The target surface in this run is mostly helical, with a stretch of greasy side chains bordered by charged residues and short loops. It belongs to a co-chaperone DjlA N-terminal domain-containing protein from unclassified Acidobacteriota, and an 84-residue minibinder covers it with a helix, a strand and some loop segments. Every structure and every effect on binding here comes from computation, and none has been measured.

Target sequence: MDEALLALLIGAMNANDHVSPEEGARAHNIIWSMRRFRRKSGETVERLIERMRQLIEEHGPERAVAAAARALPARLRKSAFAVAADLVLTDGRLEGSERRYLIALGHGLTLDSKIINGILEVMRVKNAI

Starting binder: EMRIPVDIRGEPHEIIIRKKNPEIFEATVTWRGKTYRLEQEKNLTKKVKAFVNGKKVKISKFNQDEGMIILHFYVNLFFVIRHQ

This is the structural model for those sequences.
Amino acid sequence: MDEALLALLIGAMNANDHVSPEEGARAHNIIWSMRRFRRKSGETVERLIERMRQLIEEHGPERAVAAAARALPARLRKSAFAVAADLVLTDGRLEGSERRYLIALGHGLTLDSKIINGILEVMRVKNAI
Amino acid sequence: EMRIPVDIRGEPHEIIIRKKNPEIFEATVTWRGKTYRLEQEKNLTKKVKAFVNGKKVKISKFNQDEGMIILHFYVNLFFVIRHQ
Repeated sequence: MDEALLALLIGAMNANDHVSPEEGARAHNIIWSMRRFRRKSGETVERLIERMRQLIEEHGPERAVAAAARALPARLRKSAFAVAADLVLTDGRLEGSERRYLIALGHGLTLDSKIINGILEVMRVKNAI
Repeated sequence: EMRIPVDIRGEPHEIIIRKKNPEIFEATVTWRGKTYRLEQEKNLTKKVKAFVNGKKVKISKFNQDEGMIILHFYVNLFFVIRHQ
């Protein structure tokens, strides 16, 4: 569960065409604000890191994200999509690879299009300030 | 090398990510008097190595605060490796 969510977050970061310190700092703030990542034991962190490494090494980043989406429980899928969208919509714009990533993620999570669009609109509004 | 500003328990710090050599990337931060460092081969074929003050340690032995820091380091390290 936690590893699936983390892999989705890494997929979102990898969807960006540009790497910058600002994007890293933003990802830090988003990840550590999430209730699921607080107070994780070293054992849990080690397991998450190793599983993430294995998924990406075996499948590449795109297929690792798809595998994580299939493993994610239905109750967490909206939240995972919202976090991924938040990471991708840094400047309120969708770039080509970022747009393709979010569309593929929405399909992999089997979310209703109204939910997808609603979440995307909220993130655009929040990030515009 | 890339320098990523972070806030660890309300204190500003900086994660430094660099290529140790053509095959290995590392992420480093100093927090509360200890220097934490992760090493990861860019092709991801080996487990990540963790060091505290230069001494290799097991990530499983980190407390909750250290675990959160290390998780963040790996995510950012991975981000940099991916875009090389």

Each step mutates the best design so far, initially the starting binder, and is judged against it.

Problem: What does p.Pro5Lys do in the binder's first strand?

Solution: It is predicted to destabilize the complex severely. Pro5 rests against target Ala25, whereas the lysine variant cannot be placed with confidence. A long, charged chain may be a poor substitute for a compact ring that also restrains the backbone.

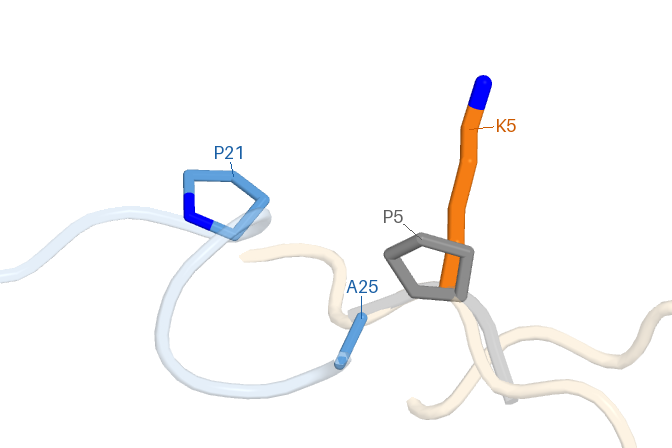
Here p.Pro5Lys is overlaid on the earlier pose near Pro21 and Ala25, with the old side chain gray, the new one orange and target residues blue. The close-ups each come from a single predicted structure, whose polar contacts are dashed; the text counts only contacts that most of the models share.

Problem: How does the binder take p.Gln40Lys + p.Leu44Val + p.Phe62Trp, in its fourth strand and loops?

Solution: The variant scores far below the starting design, with no reliable binding arrangement. Gln40 only grazes target Arg53, Leu44 contacts Arg53 and Ile56, and Phe62 makes a backbone-to-backbone hydrogen bond with target Gly42. Positive charge near an arginine, a shorter side chain or a bulkier ring could each be responsible.

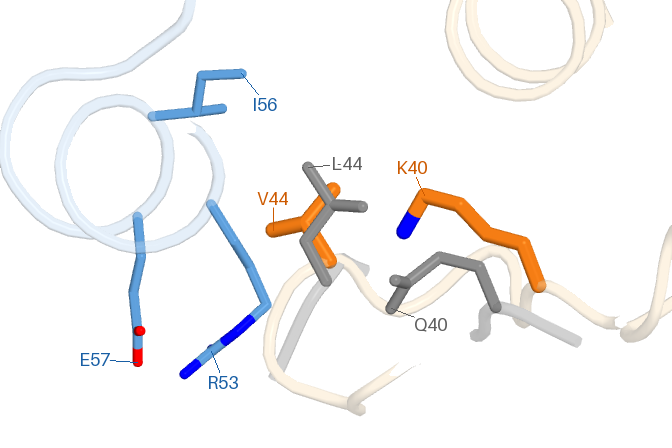
The p.Leu44Val and p.Gln40Lys sites are shown with target Arg53, Ile56 and Glu57.

Problem: What about an uncharged side chain in the first strand, p.Pro5Gln?

Solution: Predicted binding weakens sharply. Again the proline that touches target Ala25 is gone, and no dependable pose emerges. Since glutamine fares like lysine, loss of the ring is a likelier explanation than charge.

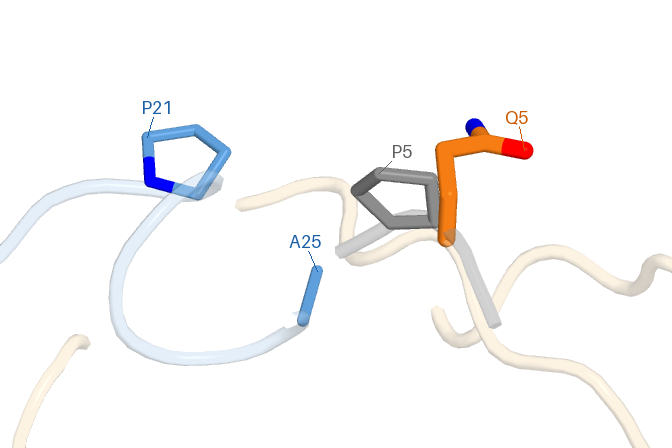
This overlay places p.Pro5Gln on the earlier pose beside target Pro21 and Ala25.

Problem: What follows from p.Gln64Glu, at the start of the binder's helix?

Solution: The score is essentially unchanged, and the mutation is not kept. Glutamate lies against target Arg39 just as glutamine does. The opposite charges look inviting, but no salt bridge appears in the model.

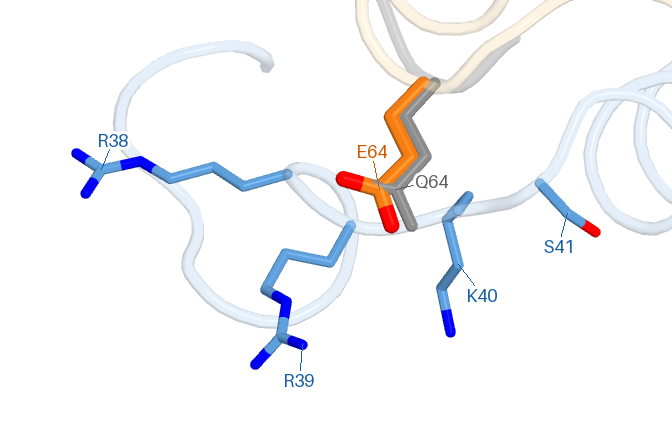
The p.Gln64Glu site appears with target Arg38, Arg39, Lys40 and Ser41.

Problem: How does p.Arg82Met fare at the helix's other end?

Solution: It scores level with the starting design, so Arg82 stays. Methionine retains arginine's contacts with target Asn14 and Pro61 and reaches Ile56, while binder His72 loses its hydrogen bonds to target His28 and Trp32. The positive charge seems dispensable here.

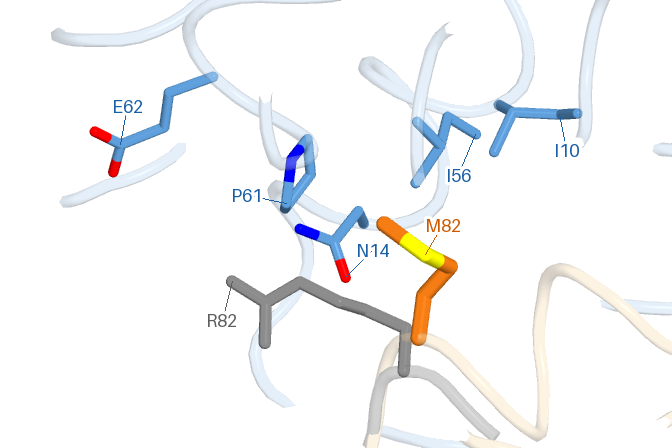
Target Asn14, Ile56 and Pro61 are drawn around p.Arg82Met.

Problem: What happens with the opposite exchange, p.Met68Arg, early in the helix?

Solution: Predicted stability hardly moves, and Met68 stays. Arginine preserves the contacts with target Trp32, Phe37 and Arg38 and adds a hydrogen bond to the Trp32 backbone. Its long hydrocarbon stem probably stands in for methionine.

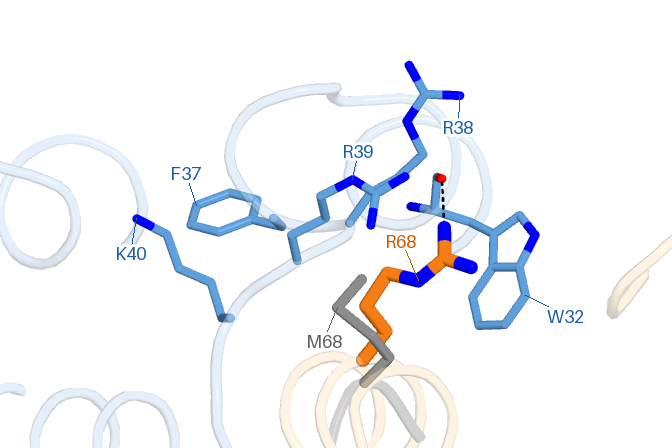
The p.Met68Arg site is shown beside target Trp32, Phe37 and Arg38.

Problem: Does p.Arg3Ile, in the first strand, alter predicted binding?

Solution: Not appreciably, and it is set aside. Both side chains merely brush target Pro21, so a hydrophobic replacement has little surface to work with.

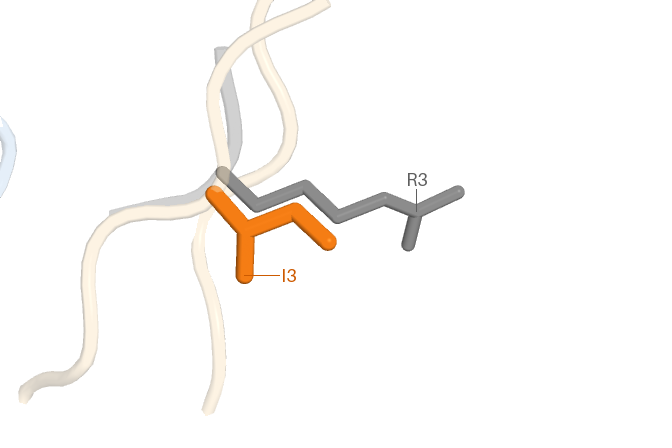
This view shows p.Arg3Ile, with no target residue near enough to draw.

Problem: What is the effect of p.Ile70Thr, within the helix?

Solution: A large destabilization is predicted. Ile70 only skims target Val45 and Ile49, yet the threonine variant has no trustworthy pose. Such slight contacts do not explain the result; perhaps isoleucine helps hold the binder's own fold together.

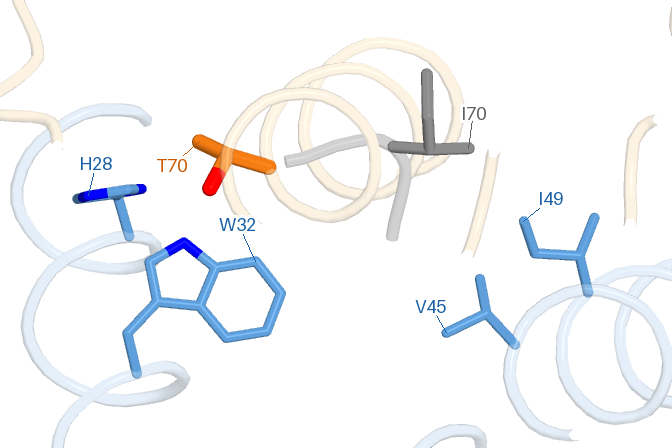
An overlay on the earlier pose shows p.Ile70Thr with target His28, Trp32, Val45 and Ile49.

Problem: What comes of p.Phe78Tyr, later in the helix?

Solution: It is predicted to strengthen binding, and becomes the best design so far. Phenylalanine contacts target Ile10 and Ile56. Tyrosine gives up Ile10, keeps Ile56 and hydrogen-bonds to the backbone of target Pro61. Its hydroxyl plausibly suits this spot, where a hydrophobic helix face meets a loop with an available carbonyl.

Other contacts shift too. Binder Thr45 takes over from Leu44 in hydrogen-bonding through the backbone to target Arg53, and binder Ile8 meets target Trp32.

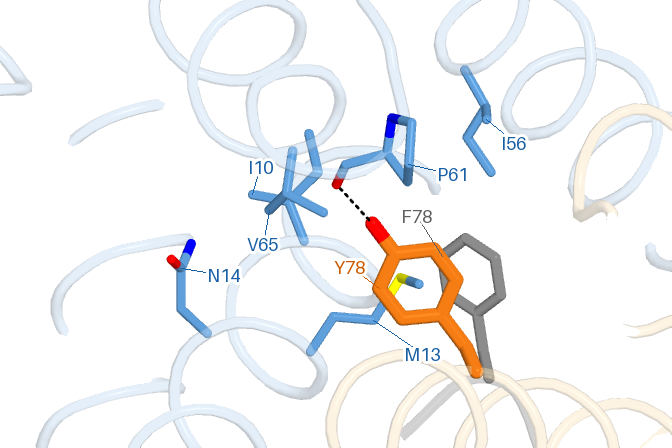
The p.Phe78Tyr site is drawn with target Ile10, Ile56, Pro61 and Val65.

Problem: With Tyr78 in place, what does p.Pro5Glu + p.Tyr78Phe + p.Phe79Pro do to the strand and helix?

Solution: This combination scores far below the best design so far, and its placement is uncertain. It removes the proline beside target Ala25, the hydroxyl that bonds to target Pro61 and the ring on target Val19. Proline at 79 could also distort the helix. Losing Pro5 is costly alone in earlier steps, but the shares cannot be separated here.

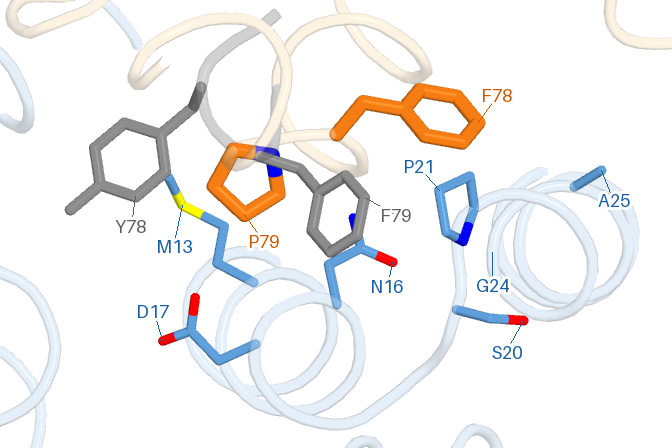
Overlaid on the earlier pose, p.Tyr78Phe and p.Phe79Pro appear with target Met13, Asn16, Pro21 and Gly24.

Problem: How does p.Asn63Met behave in the loop leading into the helix?

Solution: It is predicted to weaken binding and is dropped. Asn63 lightly touches target Gly42, while methionine finds no consistent partner. Binder Thr45 also loses its hold on target Arg53 and Ile56, with Leu44 and Lys46 bonding to Arg53 instead. Asparagine often caps the start of a helix, so the cost may be structural.

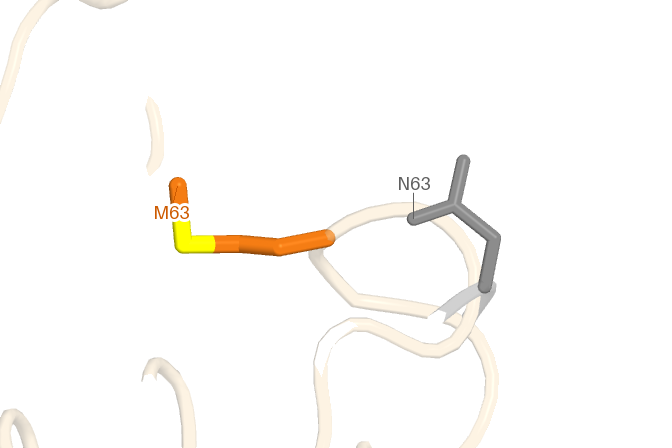
For p.Asn63Met, the old binder is laid onto the new pose, with no target residue close enough to draw.

Problem: What results from p.Ile4Gly + p.Phe79Glu + p.Arg82Glu, spanning strand and helix?

Solution: The complex is predicted to be much less stable, with no convincing pose. In the best design so far, Ile4 touches target Ala25, Phe79 touches target Val19, and Arg82 forms a salt bridge with target Glu62. Glycine could loosen the strand, and the glutamates bring charge to a greasy spot and like charge near Glu62. Any of these might contribute.

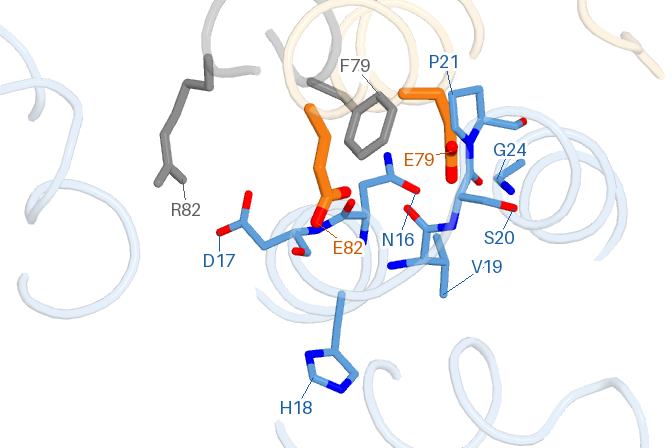
An overlay on the earlier pose shows p.Phe79Glu and p.Arg82Glu with target Asn16, Asp17, His18 and Val19.

Problem: Does side-chain branching matter in the loop mutation p.Ile59Leu?

Solution: The two designs score about equally, and Ile59 remains. Isoleucine contacts target Val45 and Glu46, while leucine keeps only Glu46. This position appears to accept either hydrophobic shape.

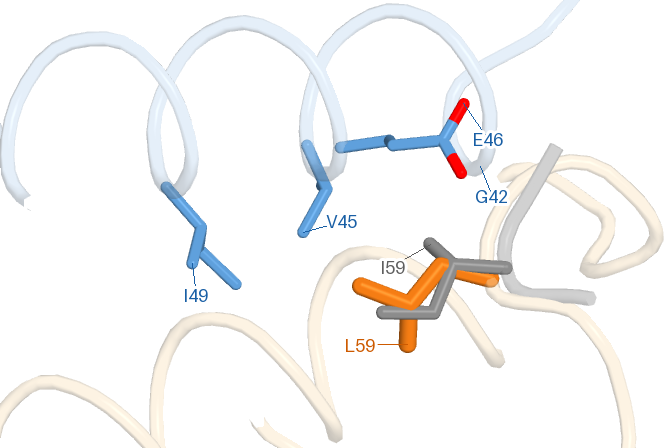
Target Gly42, Val45, Glu46 and Ile49 are shown around p.Ile59Leu.

Problem: Where does p.Asp7Lys + p.Ile59Thr + p.Tyr78Val, across strand, loop and helix, leave the design?

Solution: It scores far below the best design so far, and the model cannot settle on a pose. Asp7 sits at the fringe of target His28, Asn29 and Trp32, and Ile59 lies on target Val45 and Glu46. Valine at 78 cannot reproduce tyrosine's hydrogen bond to target Pro61. That is a reasonable suspect, though the charge reversal and the more polar loop may matter too.

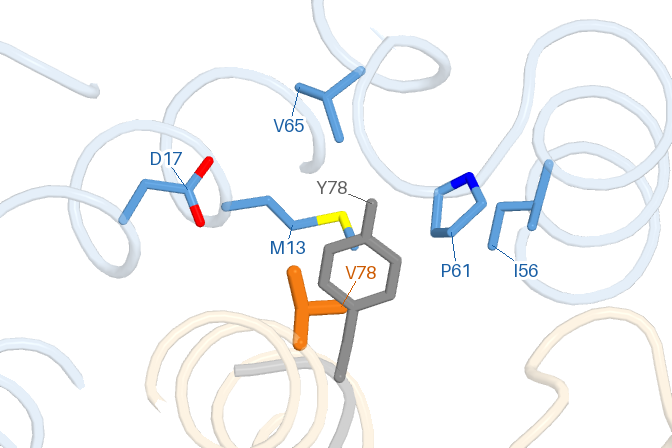
The p.Tyr78Val site is overlaid on the earlier pose with target Met13, Ile56, Pro61 and Val65.

Problem: What does trimming the first strand with p.Ile4Val do?

Solution: Predicted binding holds steady, and Ile4 is retained. Valine still touches target Ala25, suggesting that a smaller branched side chain is enough.

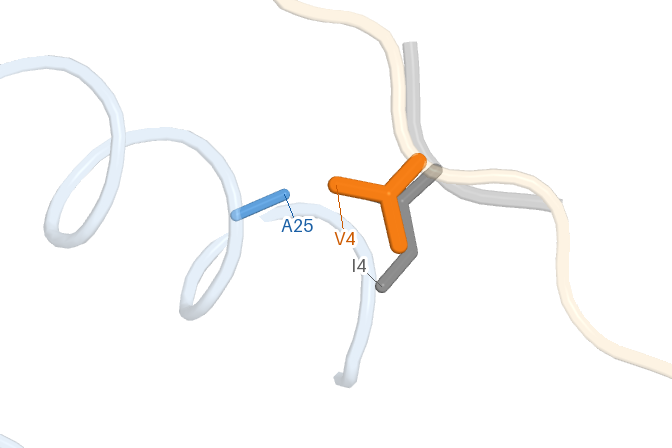
This close-up shows p.Ile4Val next to target Ala25.

Problem: How does p.Met68Arg fare now that the helix carries Tyr78?

Solution: Once again it makes no real difference to the score and is not adopted. Arginine trades methionine's contact with target Ile31 for one with Arg38, keeps Trp32 and Phe37, and bonds to the Trp32 backbone. An added hydrogen bond does not guarantee a predicted gain.

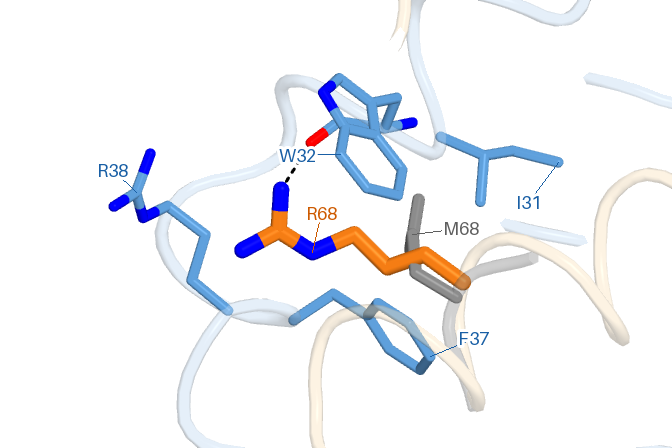
The p.Met68Arg site appears with target Ile31, Trp32, Phe37 and Arg38.

Problem: What happens with p.Glu23Asn + p.His72Ser + p.Phe79Ser, in a loop and the helix?

Solution: Together they are predicted to stabilize the complex, and all three join the best design so far. Binder position 23 has no lasting target contact before or after. Ser72 keeps a hydrogen bond to target His28 and contact with Ile31, but gives up histidine's contact with Trp32 and its bond to the His28 backbone. Ser79 only grazes target Met13 and Val19, where phenylalanine leaned on Val19.

Meanwhile, binder Arg9 reaches target Trp32, Gln64 moves from target Arg39 to bond with the Arg35 backbone, and Arg82 loses its salt bridge. Smaller side chains may let the helix seat differently, but no single mutation can be credited.

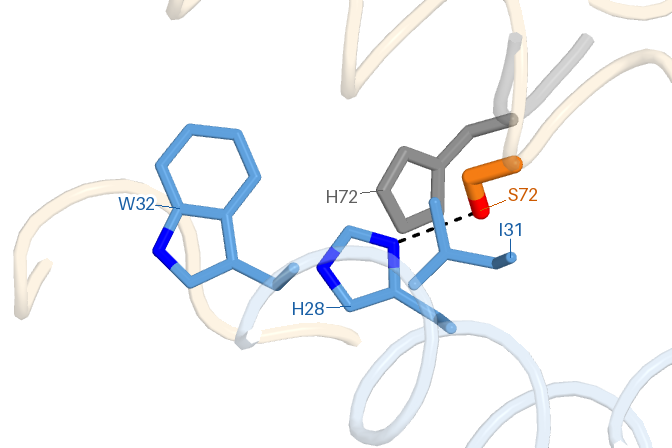
The p.His72Ser site is drawn with target His28, Ile31 and Trp32.

Problem: What is the effect of p.Val75Ile + p.Ser79Ile + p.Arg82Tyr along the helix?

Solution: The variant scores below the best design so far and is discarded. Ile75 keeps target Ile31 but exchanges valine's contacts with Ala12 and Met13 for Leu6 and Ile10. Ile79 presses on target Met13 and Val19, and Tyr82 on Asn14 and Pro61, where the old side chains made little contact. However, binder Gln64 loses its bond to target Arg35, and Met68 loses target Met34. The combined bulk may nudge the helix out of position.

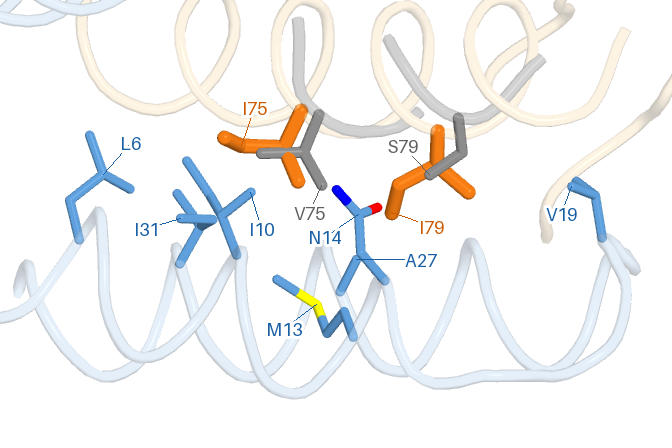
Target Leu6, Ile10, Met13, Val19 and Ile31 are shown around p.Val75Ile and p.Ser79Ile.

Problem: How does the design respond to p.Thr45Arg + p.Lys47Glu + p.Tyr74Glu, in a loop and the helix?

Solution: Binding is predicted to weaken greatly, and no credible pose remains. Thr45 contacts target Ile56 and Glu57 and bonds through its backbone to Arg53, which Lys47 also touches. Tyr74 covers target Met13, Ile49 and Met52. Putting a carboxylate against that hydrophobic patch is probably costly, although the loop mutations could share the blame.

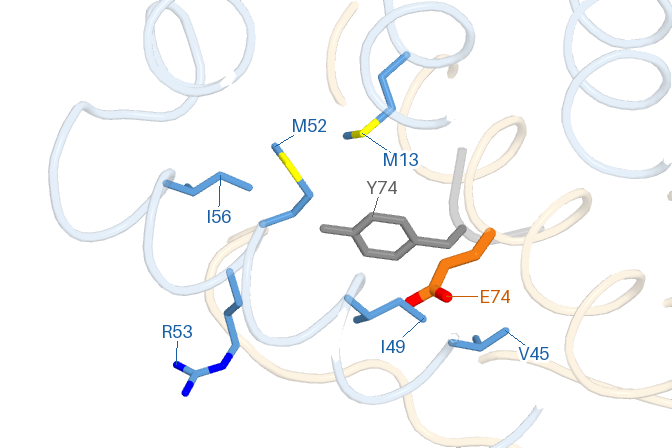
An overlay on the earlier pose shows p.Tyr74Glu with target Met13, Ile49, Met52 and Ile56.

The best design overall carries p.Glu23Asn + p.His72Ser + p.Phe78Tyr + p.Phe79Ser. It scores far above the starting binder, and its interface is predicted with confidence.

Final binder: EMRIPVDIRGEPHEIIIRKKNPNIFEATVTWRGKTYRLEQEKNLTKKVKAFVNGKKVKISKFNQDEGMIILSFYVNLYSVIRHQ

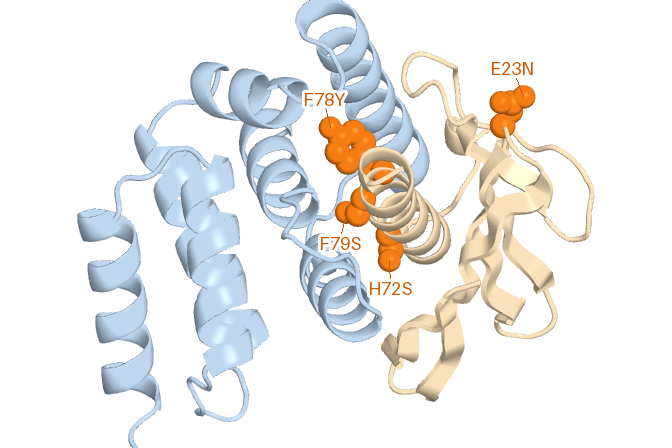
The whole final complex shows the target in pale blue, the binder in pale orange and the side chains that differ from the start as orange spheres.

For this target, the predictions favor a helix with a hydrophobic center. Binder Leu71, Tyr74 and Val75 cover the patch around target Met13, Ile31, Ile49 and Met52. Position 68 needs to reach target Trp32, which long methionine and arginine side chains do about equally well. The clearest single preference is tyrosine at 78, with its ring against target Ile56 and a hydrogen bond to the Pro61 backbone. Small polar serines at 72 and 79 are favored as part of a combination that includes Asn23.

Around the helix, the modelled interface relies on a strand running along target Val19 to Trp32, with a branched hydrophobic residue at 4 and proline at 5. Loop backbones at binder Thr45 and Phe62 bond to target Arg53 and Gly42. The predictions argue against replacing Pro5, Asn63 or Ile70 in the ways tried, even though their direct contacts are modest. More tentatively, since these mutations come in groups, they disfavor glutamate at 74 or 79, proline at 79, and extra bulk at 75, 79 and 82 together.